Student: The target is a DUF2299 domain-containing protein from Nitrososphaerota: MDRSLRYTTVNKQKGGTLLPRTDGSRKKKEIAKKIKKWLAEEGFQASKVQDTNTDFHFQIQNPNMSIIIDKRKIDCVTLVTYMGFPEIDQRMLSYLSKEGKKFFWNLEYALNQLNVMYNIHPSIEEVERIDITKIIYFDGLTKHTFFSSLFGIQRGMHCVNIQYQWLSEQGFQ

The starting design is a 71-residue minibinder: MSRLEELIAELGLGALAEKARALVRELEAKDATITLSAKRNPWANFLYVDANYRDDDGRPRPEQVIFLARR

This is the structural model for those sequences.
């Protein structure tokens, strides 16, 4: 982009302190339109939701996840989902207390193979919920990288579900 | 809820049925969007509750909850 063109469209706030104006809001709107278009092209039903912490927040089903552009970030998209461990699963893990640590450590190992981020809440010793997250910076955002990340989240959800299936085999035999 | 009761009858969730009813009732009170699905393996029946709801801070959250019952 020609830098002289940016300065010739001078911000009216100029004086002796003219600064190049960068407006993340316009870029974020362009990105949100691309994501909405890509989701529609591939048959995803996206819902726009109100969220005071984001400039844009879409939710999709199958996989159940959020796609957000955070107000506090200038240049990235975040994909996120949550997997709850209901009290029944925690009781089962408590019953298997000597083996529960192995269960969650194996889960962490599997998730780390998927090039996604995850957090265990509140801790590995008392799991109530896991989030699975992927961040895509705007300069690396393409239809390909977007859907690779979306399917990475889905594979993370499948890893958790596979661990539940494995646990049912051990716990109900 | 008609869909939930159909899955409970199909899956035979036993004691977990009342917990699943309680969760769905709670989510409906929060105006959540709920999608229910099911899976079976030789040892267990699985009920999946996929919800989009607002947490206690008012923030939108997509979450999957799993009920796992012995066959």

Where do they meet?

Tutor: The binder's third strand pairs with the target's backbone at Y82 and G84. Its second strand runs past target Q59 and N64, while binder W43, F46 and Y48 rest on the target helix spanning N161 to F172. Every structure and binding effect here is computed, not measured.

Student: Is binding preserved, improved or reduced by binder mutation N52→S?

Tutor: Reduced, in the prediction. N52 hydrogen-bonds to target Q59 and N64. Serine, probably too short to reach both, keeps only the Q59 bond. Binder E63 also loses its salt bridge to target R129.

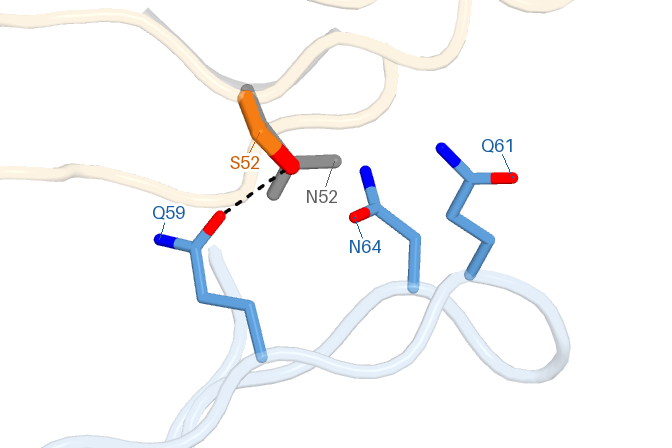
N52→S near target Q59, Q61 and N64, with the old side chain gray, the new one orange and target residues blue. Only one of the repeated predictions is pictured each time, with dashes for its possible hydrogen bonds; only those that persist from model to model count as bonds in the text.

Student: How does F46→H/Y48→F/A51→G compare with the current lead?

Tutor: It is predicted to bind much worse. On the binder's second strand, H46 gains a hydrogen bond to target Q165 but gives up phenylalanine's packing on Y164. F48 and G51 keep their predecessors' contacts. Lost aromatic packing may matter, as may glycine's flexibility.

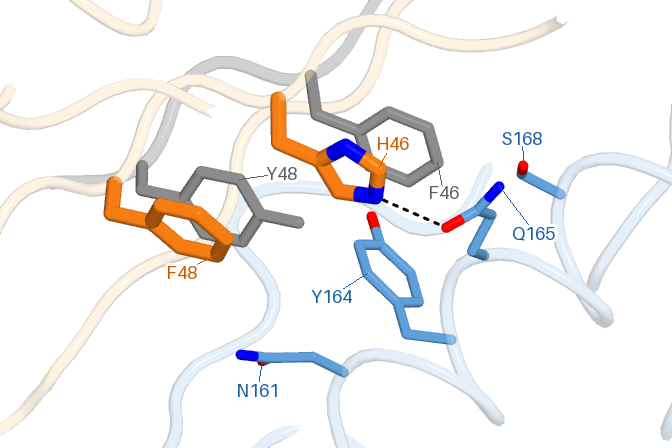
F46→H and Y48→F beside target N161, Y164, Q165 and S168.

Student: What happens with K39→E/A44→M/R70→S?

Tutor: Predicted binding drops sharply. M44 adds packing on target M92 and S168, and S70 bonds to D89. But position 39 loses its hydrogen bond to target Q165, and the salt bridge to R129 disappears. The new contacts apparently don't compensate.

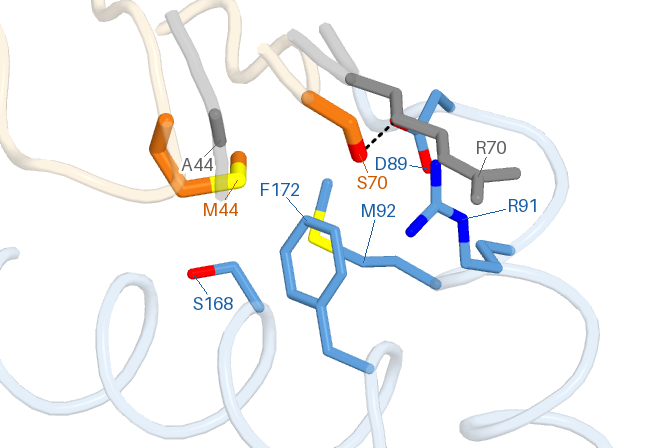
R70→S and A44→M with target D89, R91, M92, S168 and F172.

Student: Does F46→L/D50→E/P60→V preserve binding?

Tutor: Modelled binding is greatly reduced, with no reliable placement for the binder. The original residues lie against target Y164 and Q165, N64, and the V49/D51/H57 patch, respectively. With all of these altered, the cause is unclear.

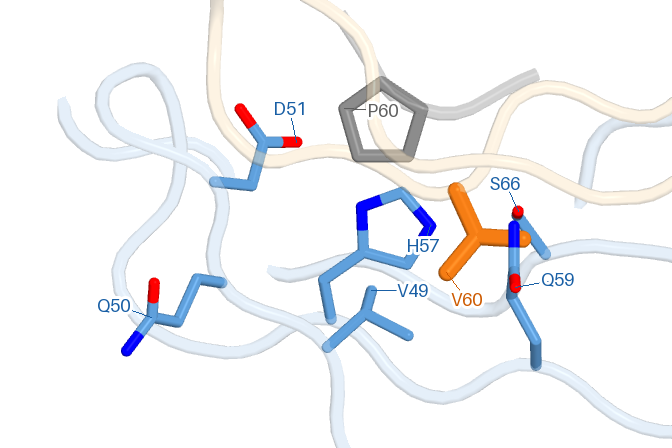
P60→V, overlaid on the lead's pose, near target V49, D51 and H57.

Student: How does R54→T/E63→M/R70→F measure up?

Tutor: Far worse, as computed. F70 spreads beyond target F172 onto R91 and M92, among others. However, T54 drops arginine's bond to the target's Q50 backbone, and neutral M63 cannot form a salt bridge with R129. Those polar losses may outweigh the added packing.

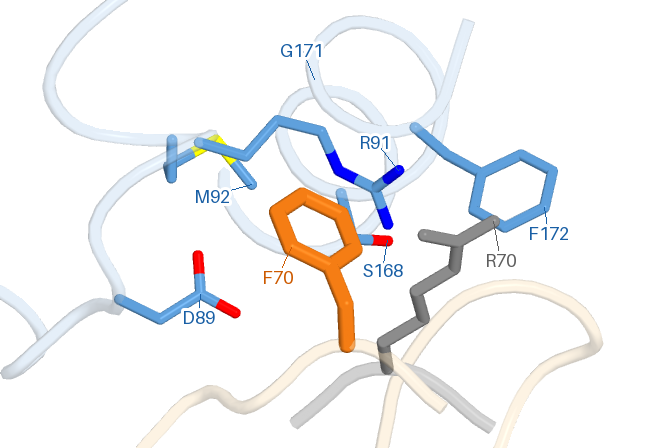
R70→F among target D89, R91, M92, S168, G171 and F172.

Student: What does T35→N/R61→Y/I66→M do to binding?

Tutor: It likely goes down. Y61 replaces a positive charge near target R129 with a hydrogen bond, M66 reaches P86, and position 35 still only grazes Q61. Binder F46 loses target Y164, but otherwise the contacts offer little explanation.

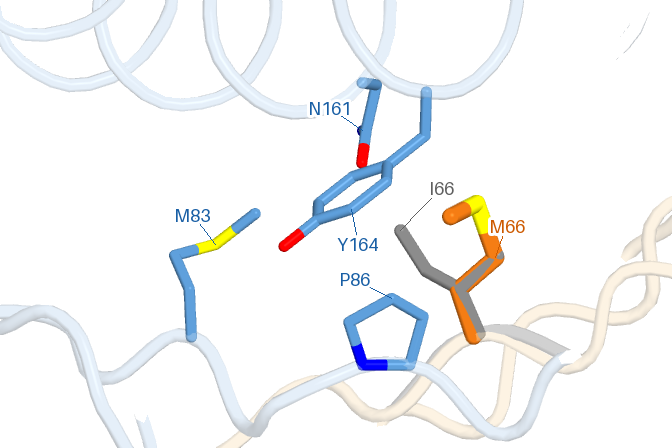
I66→M near target M83, P86, N161 and Y164.

Student: Is binding improved, preserved or reduced with K19→M/N41→Y/Y48→N?

Tutor: Strongly reduced, by prediction. M19, on the binder's second helix, picks up target P86 and E87. Y41 bonds to Q165 in place of S168, and the small N48 no longer reaches N161. The hold on that target helix plausibly suffers.

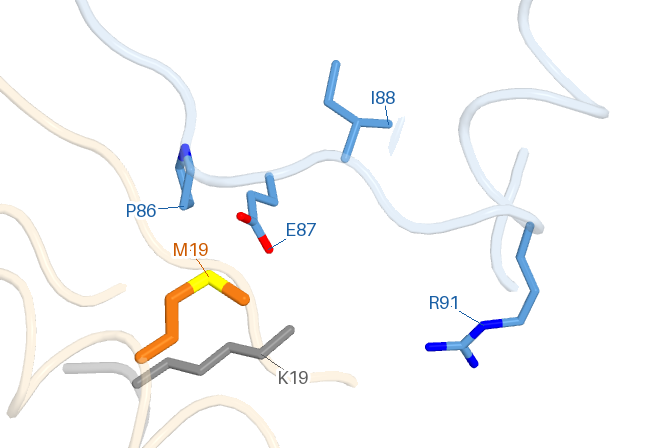
K19→M beside target P86, E87, I88 and R91.

Student: How does A51→S/Y53→W/A69→L compare?

Tutor: Its expected binding is much worse, and its position is uncertain. A51 bonds to target N64 through its backbone, while Y53 and A69 only brush R129 and F172. Each replacement is larger, so crowding is conceivable, though unproven.

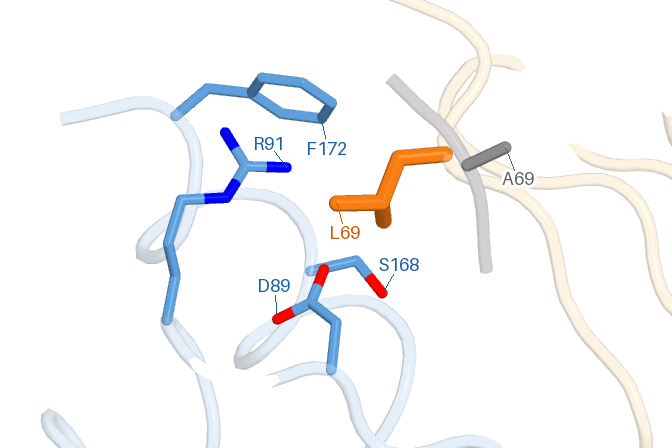
A69→L near target D89, R91, S168 and F172.

Student: What happens in the N41→I/Y53→F/A69→L variant?

Tutor: Binding likely falls. I41 packs on target Q165, but its hydrocarbon side chain cannot keep asparagine's bond to S168. F53 and L69 make no lasting target contact. A complex is still modelled, so L69 alone seems unlikely to explain the previous variant's uncertain placement.

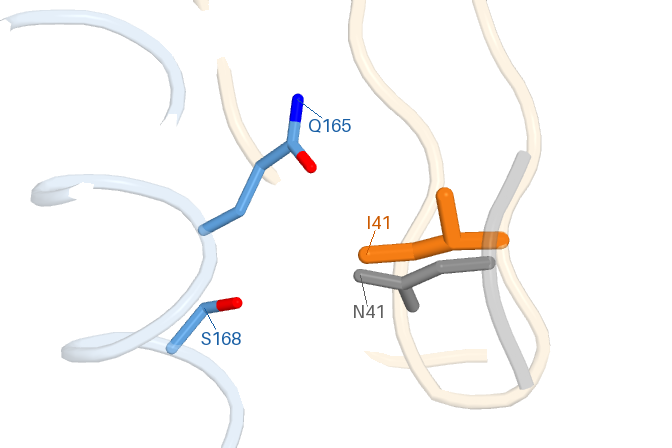
N41→I beside target Q165 and S168.

Student: Does E63→R raise, lower or maintain binding?

Tutor: It greatly lowers predicted binding. E63, on the binder's third strand, packs on target Y82, bonds to N64 through its backbone and pairs with R129. Arginine holds none of these, and binder D50 and A51 also lose N64. The natural inference is that R129 favors a negative partner and repels a positive one.

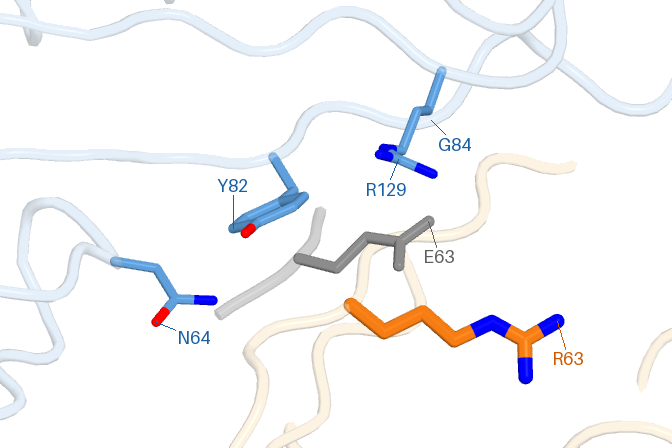
E63→R with target N64, Y82, G84 and R129.

Student: How does L16→I compare with the current lead?

Tutor: It is predicted to bind better, and becomes the current lead. In the binder's second helix, L16 packs on target I88, whereas I16 merely grazes R91, which hardly explains the gain. Elsewhere, binder K19 meets target E87, Y48 bonds to N161, and Q64 packs on M157, suggesting a subtle repositioning.

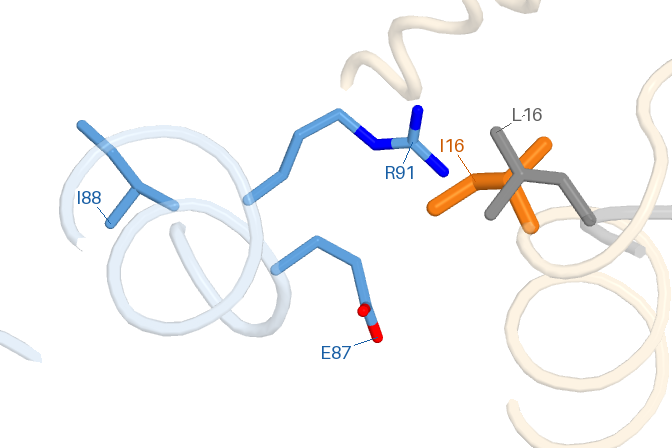
L16→I near target E87, I88 and R91.

Student: What happens on adding K19→F/R54→F/R61→H?

Tutor: Binding likely goes up, and this variant takes over as the current lead. F19 trades a salt bridge with target E87 for packing on I88, joined by binder I16 and F67. F54 swaps a bond to Q50's backbone for packing on V49, D51 and H57. Mostly neutral H61 rests on target Y82 and R129 without arginine's like charge. Better nonpolar coverage and less repulsion could both help, but no mutation is isolated.

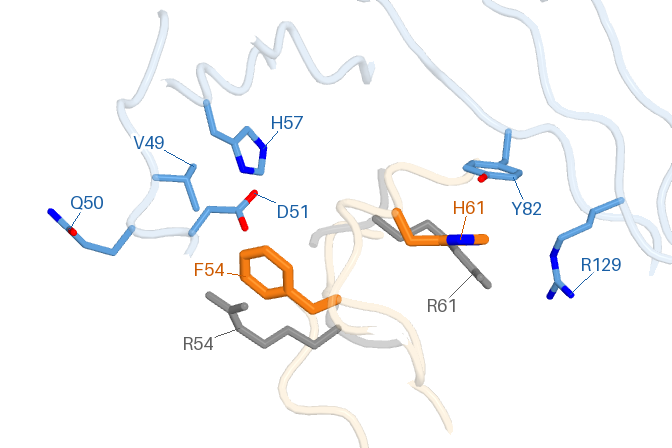
R54→F and R61→H with target V49, Q50, D51, H57, Y82 and R129.

Student: Is binding preserved after E63→D/Q64→Y/A69→W?

Tutor: It is heavily reduced in the model, with no dependable arrangement. Aspartate keeps the charge but may fall short of target R129. Binder Q64 pairs with the target strand and packs on M83 and M157, where tyrosine might not fit. W69 adds bulk near F172. Any could be responsible.

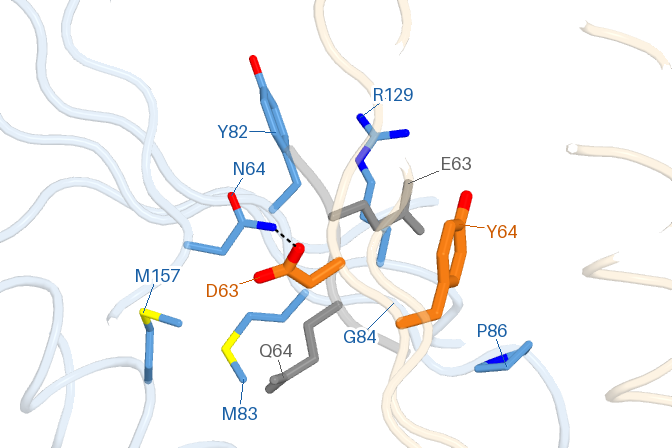
E63→D and Q64→Y near target Y82, M83, R129 and M157.

Student: How does W43→Y/A44→G/F46→S fare against the current lead?

Tutor: Much worse, by prediction, and where it sits is unresolved. In the lead, these residues cover target Y164, Q165, S168, E169, F172 and Q173. All shrink, presumably leaving that helix less to pack against.

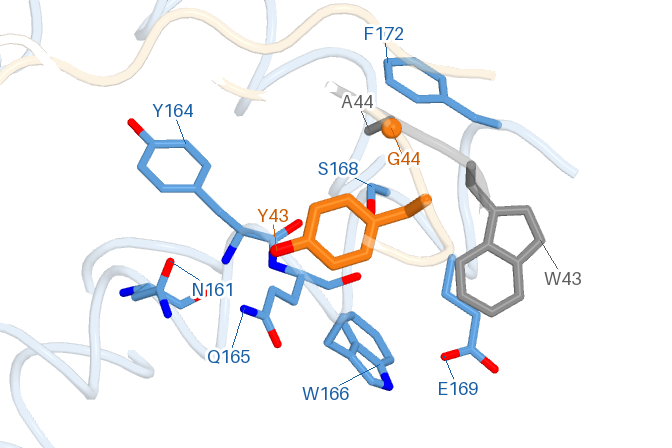
W43→Y and A44→G, overlaid on the lead's pose, near target S168, E169 and F172.

Student: What becomes of binding with V65→A/A69→W/R70→Y?

Tutor: It likely falls steeply, and no trustworthy complex emerges. V65 packs on target G84 and P86, A69 skims F172, and R70 bonds to the backbone of F172 and Q173. Trimming valine, adding tryptophan or removing arginine could each disturb this strand.

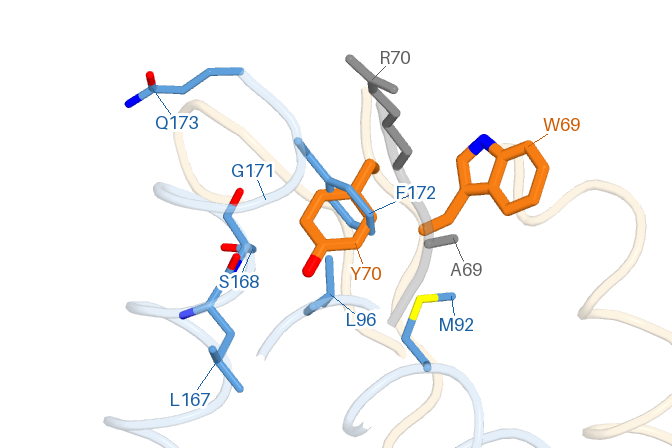
R70→Y and A69→W, overlaid on the lead's pose, near target M92, F172 and Q173.

Student: Does L68→Y improve, preserve or reduce binding?

Tutor: The prediction is a large reduction, without a credible placement. L68, on the third strand, packs against target M92. Tyrosine is longer and has a polar tip, so it may not suit that nonpolar spot.

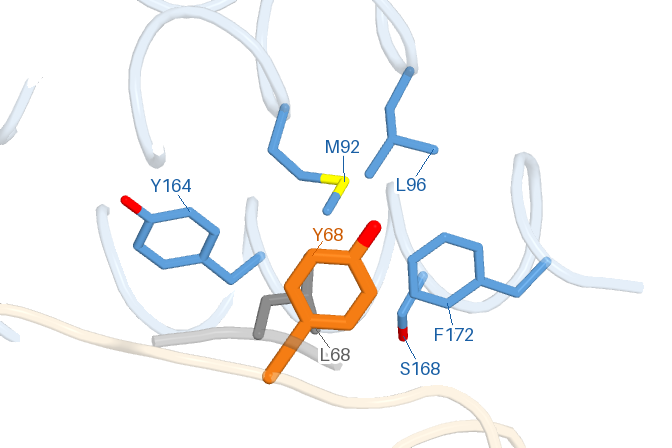
L68→Y, overlaid on the lead's pose, among target M92, L96, Y164, S168 and F172.

Student: How does N52→D compare?

Tutor: Computed binding is far worse, and the binder's location is doubtful. In the current lead, N52 packs on target Q59. Aspartate is similar in size, but charged and unable to donate a side-chain hydrogen bond. Given serine's result too, this position seems to need both asparagine's reach and its neutral amide.

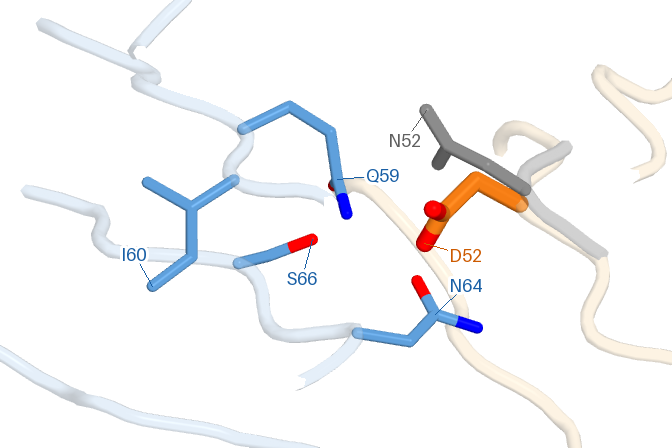
N52→D, overlaid on the lead's pose, near target Q59, I60, N64 and S66.

Student: What happens with F19→M/N41→Q/F54→W?

Tutor: Binding likely drops a long way. M19 touches target P86 and E87 instead of I88, which binder I16 also loses. Q41 bonds to Q165 rather than S168, and W54 keeps V49 but loses D51 and H57. Related side chains apparently fit differently, though the blame cannot be divided.

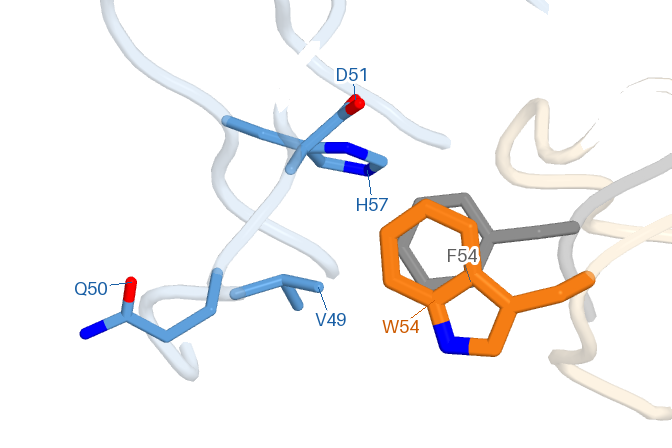
F54→W beside target V49, Q50, D51 and H57.

Student: Which design comes out best, and what does this target want?

Tutor: The best carries L16→I/K19→F/R54→F/R61→H. Its interface is modelled with confidence, and it is predicted to bind far better than the start: MSRLEELIAELGLGAIAEFARALVRELEAKDATITLSAKRNPWANFLYVDANYFDDDGRPHPEQVIFLARR

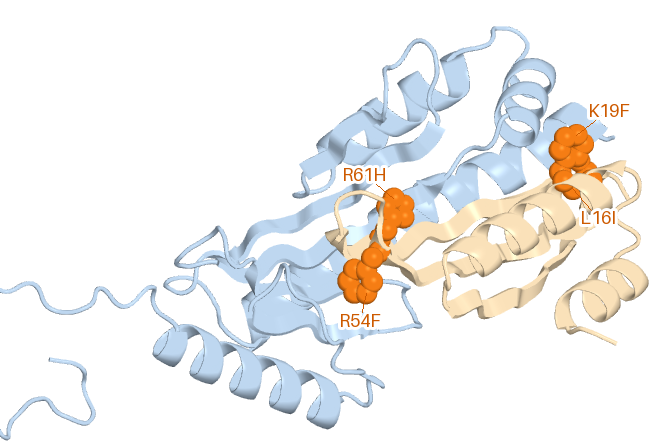
The final complex, with the target pale blue, the binder pale orange and side chains that differ from the start as orange spheres.

Tutor: The predictions favor keeping binder P62 and Q64 paired with the target backbone at Y82 and G84. Single mutations support glutamate at binder 63 facing target R129, asparagine at 52 beside Q59, leucine at 68 against M92, and isoleucine at 16 near I88.

Evidence from combined mutations is less specific. It favors phenylalanine at binder 19 on target I88, phenylalanine at 54 on V49, D51 and H57, and histidine at 61 near R129. It also favors keeping the aromatic binder residues W43, F46 and Y48, plus polar N41, along the target's N161–F172 helix.

The predictions argue against positive charge at binder 63, serine or aspartate at 52, tyrosine at 68, and shrinking the residues that cover that helix. New contacts are no guarantee either, since several variants gain them while losing established ones, and their predicted binding falls.